Scientist: The target is a 2'-5' RNA ligase superfamily protein from Comamonadaceae.

Target sequence: MQPHAPHPTDFLLLQIDWPEGGPPNATLAEQATGAVQAALAHSPVGLRVQRIAWSPTLRSAYLYCALAQRTMLAAADLAPLQAPLASALPGARQLLLSRLELVFERPGHSSGVAPAAHYVVEMDPEDGWMPEIARWYDGEHMPGLAAVPGCIHARRLLNHDHGPLSLACYDLITEEALGSPAWLAVRATAWSDIARPHFTNTKRTMFRVLATP

Starting binder: MDITFEEAKKLLKRAYNPNISVEERERLLKIVLKFLEEDGGKHGVSLSEVEEYKLIFKNIIKISRRKEAQ

Colleague: All structures and effects of sequence changes here are computed predictions, not measurements.

Scientist: Should a binder mutant with E to R at position 49 and L to E at position 55 bind worse than the starting design?

Colleague: Yes, it is predicted to be far worse, with no reliable pose. In the binder's third helix, E49 forms salt bridges with target R187 and R196, while L55 rests against target Y119, L178 and M206. The edits plausibly set positive charge against positive charge and push an acid into a greasy patch. The start remains the running best.

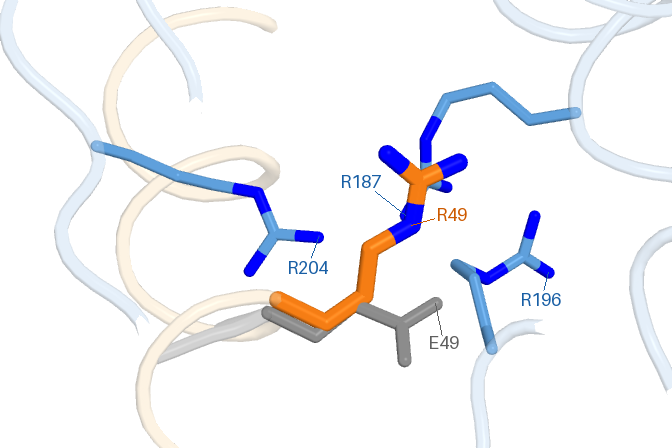
E to R at position 49, overlaid on the earlier pose near target R187, R196 and R204, with the old side chain gray, the new orange and target residues blue. The close-ups each come from a single predicted structure, whose polar contacts are dashed; a bond that most other predictions lack is treated as absent in the text.

Scientist: Should I expect E to K at position 6, Y to F at position 16 and I to M at position 56 to leave binding intact?

Colleague: They change predicted binding for the worse, so they are dropped. Position 6 has no steady contact either way. In the first helix, F16 keeps target L184 but loses P181. M56 trades target W183 for G179 and R187, and binder E52 loses its hydrogen bond to W183. These losses may add up.

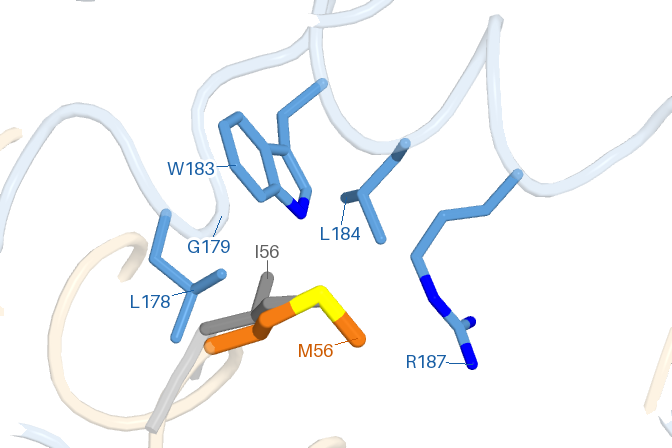
I to M at position 56, with target L178, G179, W183, L184 and R187.

Scientist: Would Y to I at position 53 with I to M at position 56 bind any differently?

Colleague: Yes, far more weakly in the prediction, which finds no trustworthy placement. Binder Y53 lies against target L184 and R187 and hydrogen-bonds to R187, a bond isoleucine's side chain cannot make. That may matter, though the neighboring I56 changes too. Neither edit is kept.

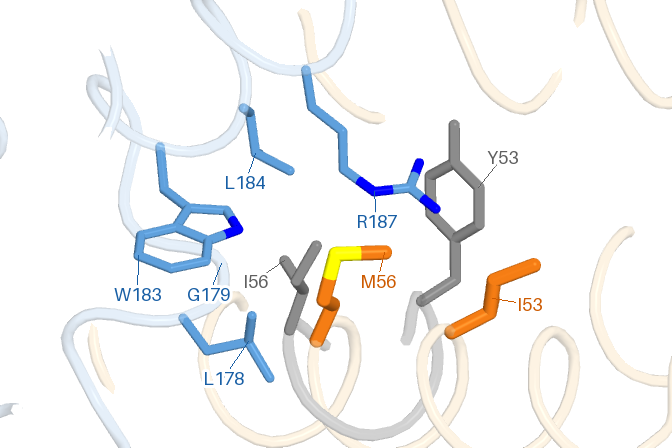
I to M at position 56 and Y to I at position 53, with target L178, W183, L184 and R187.

Scientist: Do Y to F at position 16, S to D at position 48 and E to D at position 49 improve recognition of the target?

Colleague: No, predicted recognition worsens greatly, and the pose is uncertain. Binder S48 hydrogen-bonds to target R204 and the backbone of T202, where an acid may fit poorly. D49 keeps its charge but may be too short for the target's arginines. With Y16 also changed, the cause is unresolved, and the start stays.

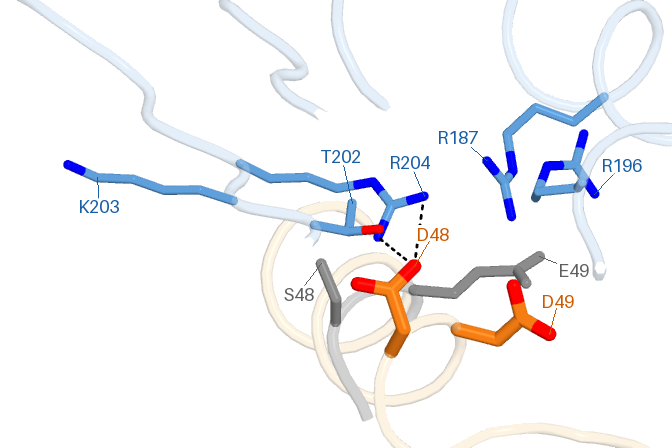
S to D at position 48 and E to D at position 49, with target R187, R196, T202 and R204.

Scientist: Does the mutant with I to M at position 56 and I to S at position 60 bind less well than the running best?

Colleague: No, it is predicted to bind far better and becomes the running best. M56 keeps target L178, W183 and L184 and adds R187, S60 still sits against target G179, and binder L12 now reaches L184. A smaller residue facing the glycine may let the helix settle. Methionine also appears in two poorer mutants, so it cannot take the credit alone.

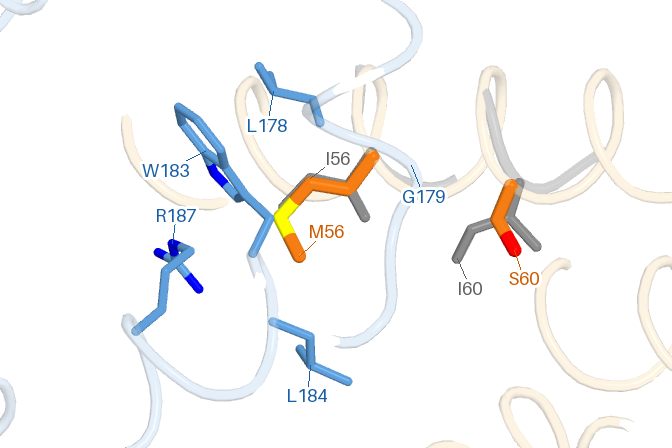
I to M at position 56 and I to S at position 60, with target L178, G179, W183, L184 and R187.

Scientist: Should D to N at position 2, R to K at position 25 and S to D at position 46 bind worse than that?

Colleague: No, predicted binding is better, and all three edits carry into the new running best. Positions 2 and 25 make no steady target contact. Neither does S46, in a binder loop, but D46 forms a salt bridge with target R204, and binder L55 picks up contact with target M206. The added acid is the likeliest contributor, although it is not isolated.

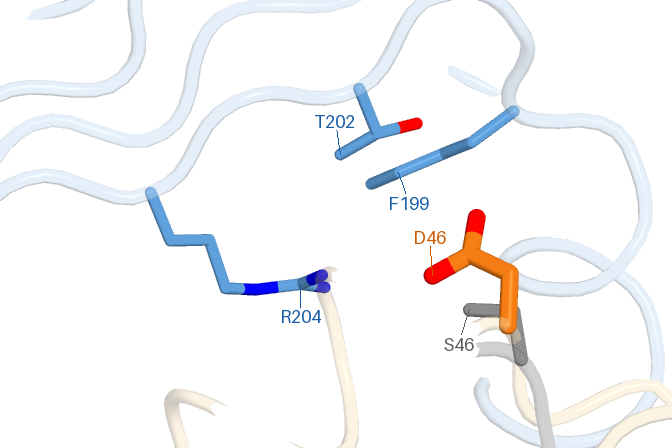
S to D at position 46, with target F199, T202 and R204.

Scientist: Would Y to F at position 53 and N to K at position 59 leave binding intact or change it?

Colleague: They make it far worse in the prediction, leaving no dependable pose, and are dropped. Phenylalanine lacks the hydroxyl that bonds binder Y53 to target R187. Binder N59 hydrogen-bonds to the backbone of target E175 and touches E176. Lysine suits those acids in charge, but may not reproduce that short-range bond.

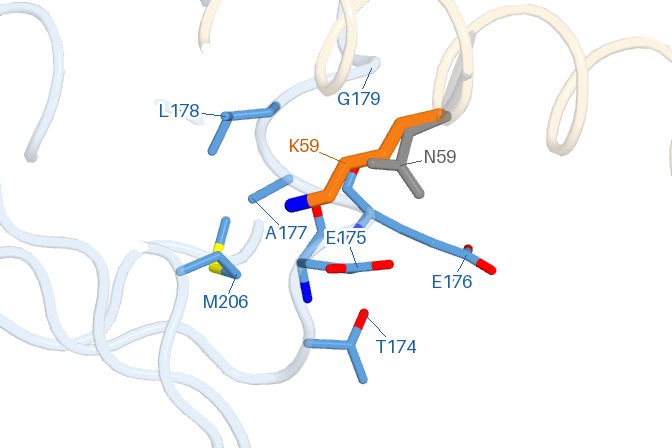
N to K at position 59, overlaid on the earlier pose near target E175, E176 and L178.

Scientist: Would E to Q at position 52 with L to V at position 55 bind differently from the running best?

Colleague: Yes, it is expected to bind far more weakly, with no clear pose, so we discard it. Binder E52 forms salt bridges with target R187 and R204 and hydrogen bonds with Y119 and W183. Glutamine has a similar shape but no charge, and valine may fall short of target L178 and M206, which L55 reaches.

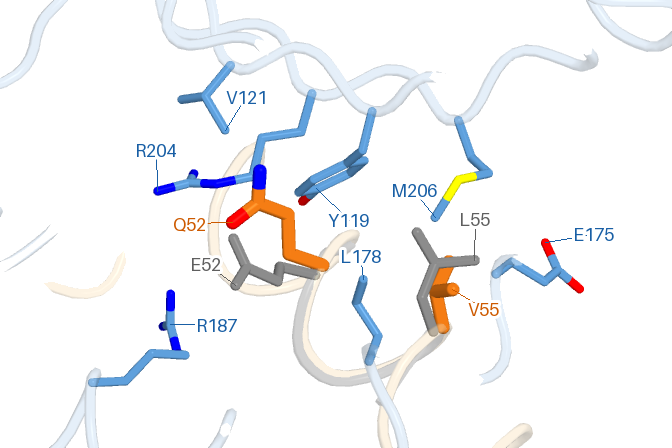
E to Q at position 52 and L to V at position 55, overlaid on the earlier pose near target Y119, L178, R187, R204 and M206.

Scientist: Do S to Q at position 60 and I to V at position 63 improve recognition?

Colleague: No, predicted recognition is about the same, and the running best stands. Q60 only grazes target G179, S180 and P181, while V63 moves from G179 to E176. Binder Y16 and N59 gain hydrogen bonds to the target's backbone, but E52 loses its bond to target W183. The changes may cancel, and position 60 apparently need not be small.

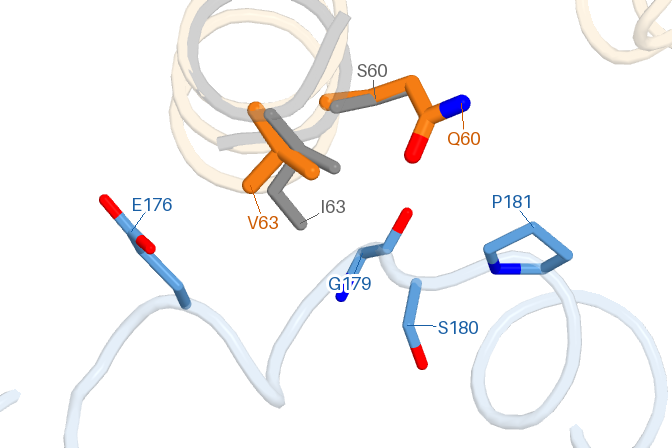
I to V at position 63 and S to Q at position 60, with target E176, G179, S180 and P181.

Scientist: Does a mutant with E to I at position 49, E to K at position 52 and N to Q at position 59 bind less well?

Colleague: Yes, far less well by prediction, and it cannot be placed reliably. It removes both binder acids that pair with target R187, and puts a positive charge there instead. Q59 also lengthens the side chain that bonds to target E175's backbone. Charge is the likely problem, and nothing is kept.

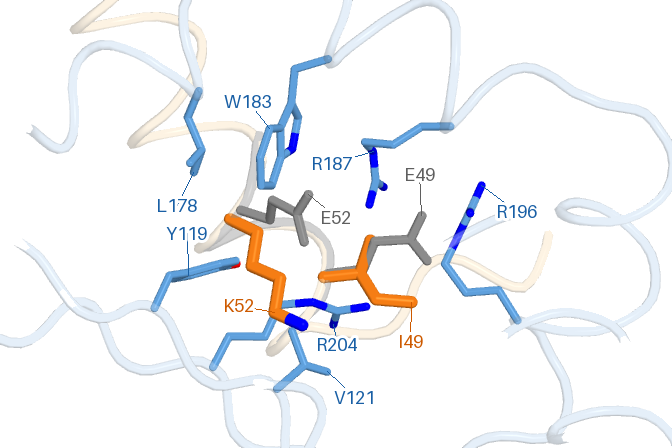
E to K at position 52 and E to I at position 49, overlaid on the earlier pose near target R187, R196 and R204.

Scientist: Should S to Y at position 48 with M to I at position 56 bind worse than the running best?

Colleague: Yes, it is predicted to be far worse, with no settled pose, and is set aside. Tyrosine may be too bulky where binder S48 nestles against target T202 and bonds to R204. Isoleucine at 56 gives a pose in the starting design, which points toward the tyrosine, though the reversal may also cost something.

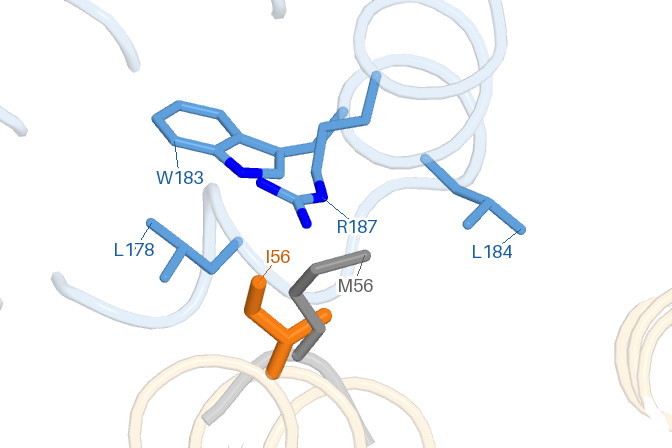
M to I at position 56, overlaid on the earlier pose near target L178, W183, L184 and R187.

Scientist: Should I expect E to Q at position 49 and I to A at position 63 to leave binding intact?

Colleague: They change modelled binding for the worse and are dropped. Q49 hydrogen-bonds to target R187 and touches R196, but both salt bridges are gone. A63 leaves target G179 and only brushes E176. New backbone hydrogen bonds from binder Y16 and N59 come with lost contacts to target W183 and E175. A neutral amide seems an incomplete substitute for the acid.

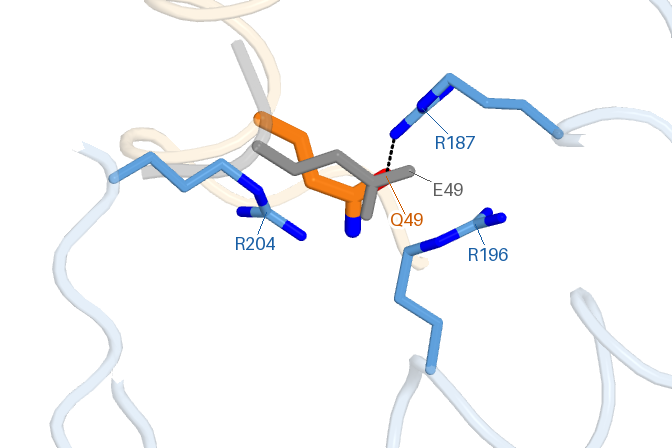
E to Q at position 49, with target R187, R196 and R204.

Scientist: Would E to K at position 52 and M to N at position 56 make any difference?

Colleague: Yes, predicted binding is far weaker, with no credible pose, so the running best stays. Lysine would face target R187 and R204, which probably repel it. Asparagine is short and polar, a poor match for target L178, W183 and L184, which binder M56 covers.

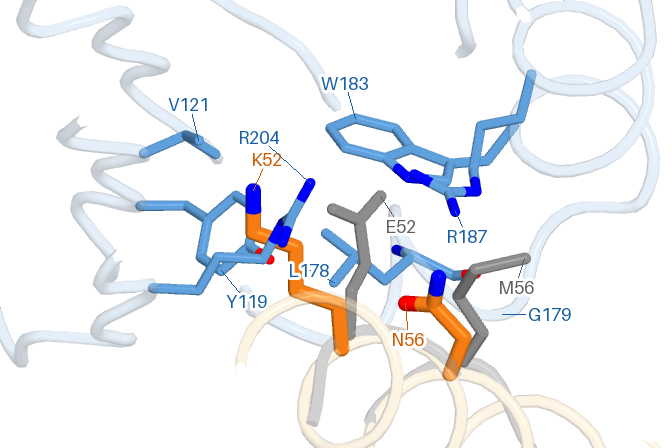
E to K at position 52 and M to N at position 56, overlaid on the earlier pose near target L178, W183, R187 and R204.

Scientist: Do E to K at position 52, L to F at position 55 and S to D at position 60 improve recognition?

Colleague: No, predicted recognition is far worse and the placement unreliable, so we drop them. The same charge reversal could explain it. That leaves us unable to judge phenylalanine against target L178 and M206, or aspartate against target G179.

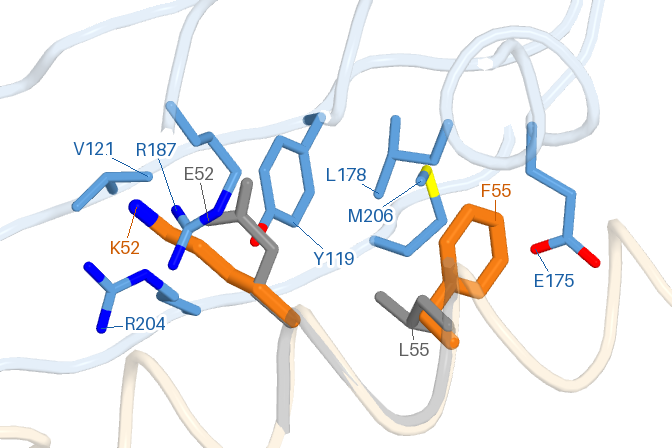
E to K at position 52 and L to F at position 55, overlaid on the earlier pose near target L178, R187, R204 and M206.

Scientist: Does the mutant with G to S at position 44 and E to I at position 49 bind less well?

Colleague: Yes, it is predicted to bind far less well and is not kept. I49 touches only target R204, losing the salt bridges to R187 and R196. In the binder's loop, S44 gives up a faint contact with target P197, while D46 gains one with T202. The missing charge is the likelier cause, though replacing glycine could also strain the loop.

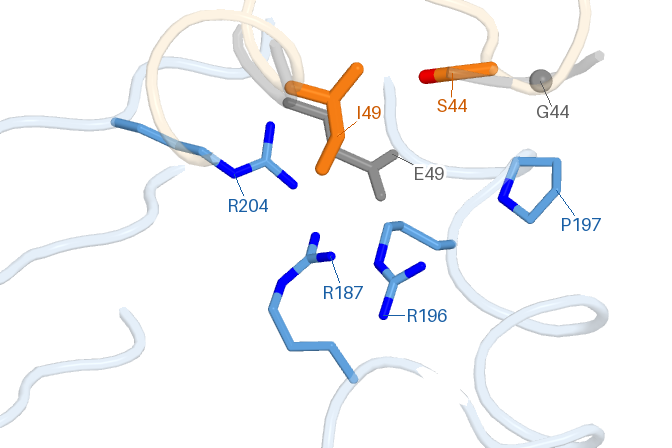
E to I at position 49 and G to S at position 44, with target R187, R196, P197 and R204.

Scientist: Should E to V at position 49, K to L at position 58 and R to Q at position 66 bind worse?

Colleague: Yes, far worse in the prediction, with no convincing pose, so these go too. Each edit removes a salt-bridging residue: binder E49 pairs with target R187 and R196, K58 with target E175, and R66 with target E176. The helix probably loses anchors at both ends.

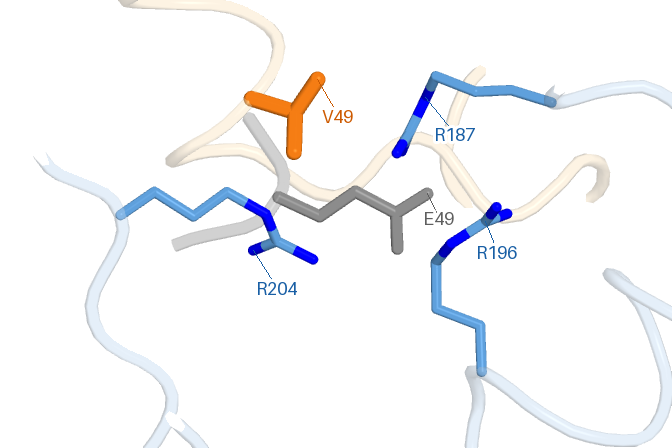
E to V at position 49, with target R187, R196 and R204.

Scientist: Would Y to F at position 16 and S to N at position 60 leave binding intact?

Colleague: No, predicted binding worsens, and they are dropped. N60 gains a hydrogen bond to the backbone of target G179, but F16 again loses target P181. Binder L12 also loses target L184, and E52 its bond to W183. The tyrosine hydroxyl may help seat the binder, though its removal is never isolated.

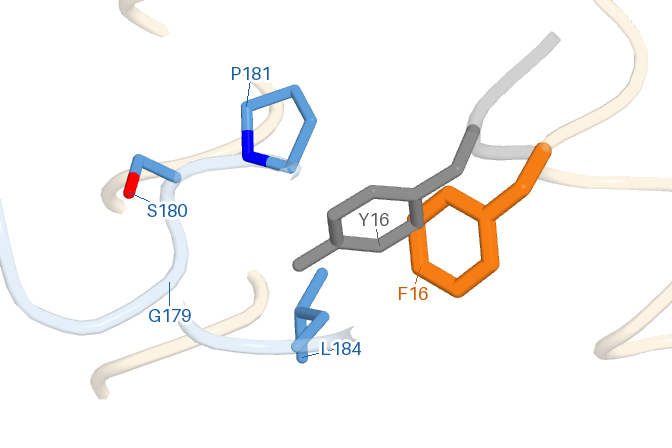
Y to F at position 16, with target G179, S180, P181 and L184.

Scientist: Which design is best overall, and what does this target want?

Colleague: The best has N2, K25, D46, M56 and S60. It is predicted to bind far better than the start, with a confident interface.

Final binder: MNITFEEAKKLLKRAYNPNISVEEKERLLKIVLKFLEEDGGKHGVDLSEVEEYKLMFKNSIKISRRKEAQ

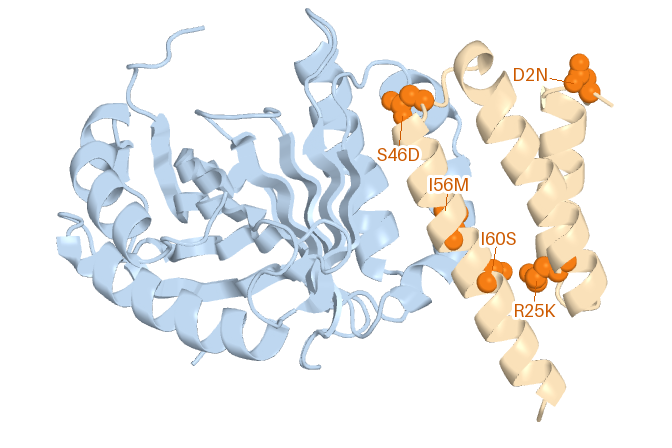
The final complex, with the target pale blue, the binder pale orange and side chains that differ from the start as orange spheres.

Colleague: The predictions favor a third helix that matches the target's charges. Binder E49 and E52, supported by D46 in the loop, meet the target's R187, R196 and R204. Further along, binder K58 and R66 pair with target E175 and E176.

Between these groups, they favor hydrophobic L55 and M56 against the target patch of L178, W183, L184 and M206, with binder L12 and Y16 covering L184 from the first helix. Small S48, hydroxyl-bearing Y53 and the amide of N59 supply hydrogen bonds. Serine suits position 60 opposite target G179, although glutamine there with valine at 63 does about as well.

Above all, the predictions argue against neutralizing or reversing the acids at 49 and 52. They also disfavor bulk or charge at 48, polar residues at 55 and 56, and losing either tyrosine hydroxyl at 16 or 53. Every mutant combines edits, so these preferences for single positions remain inferences.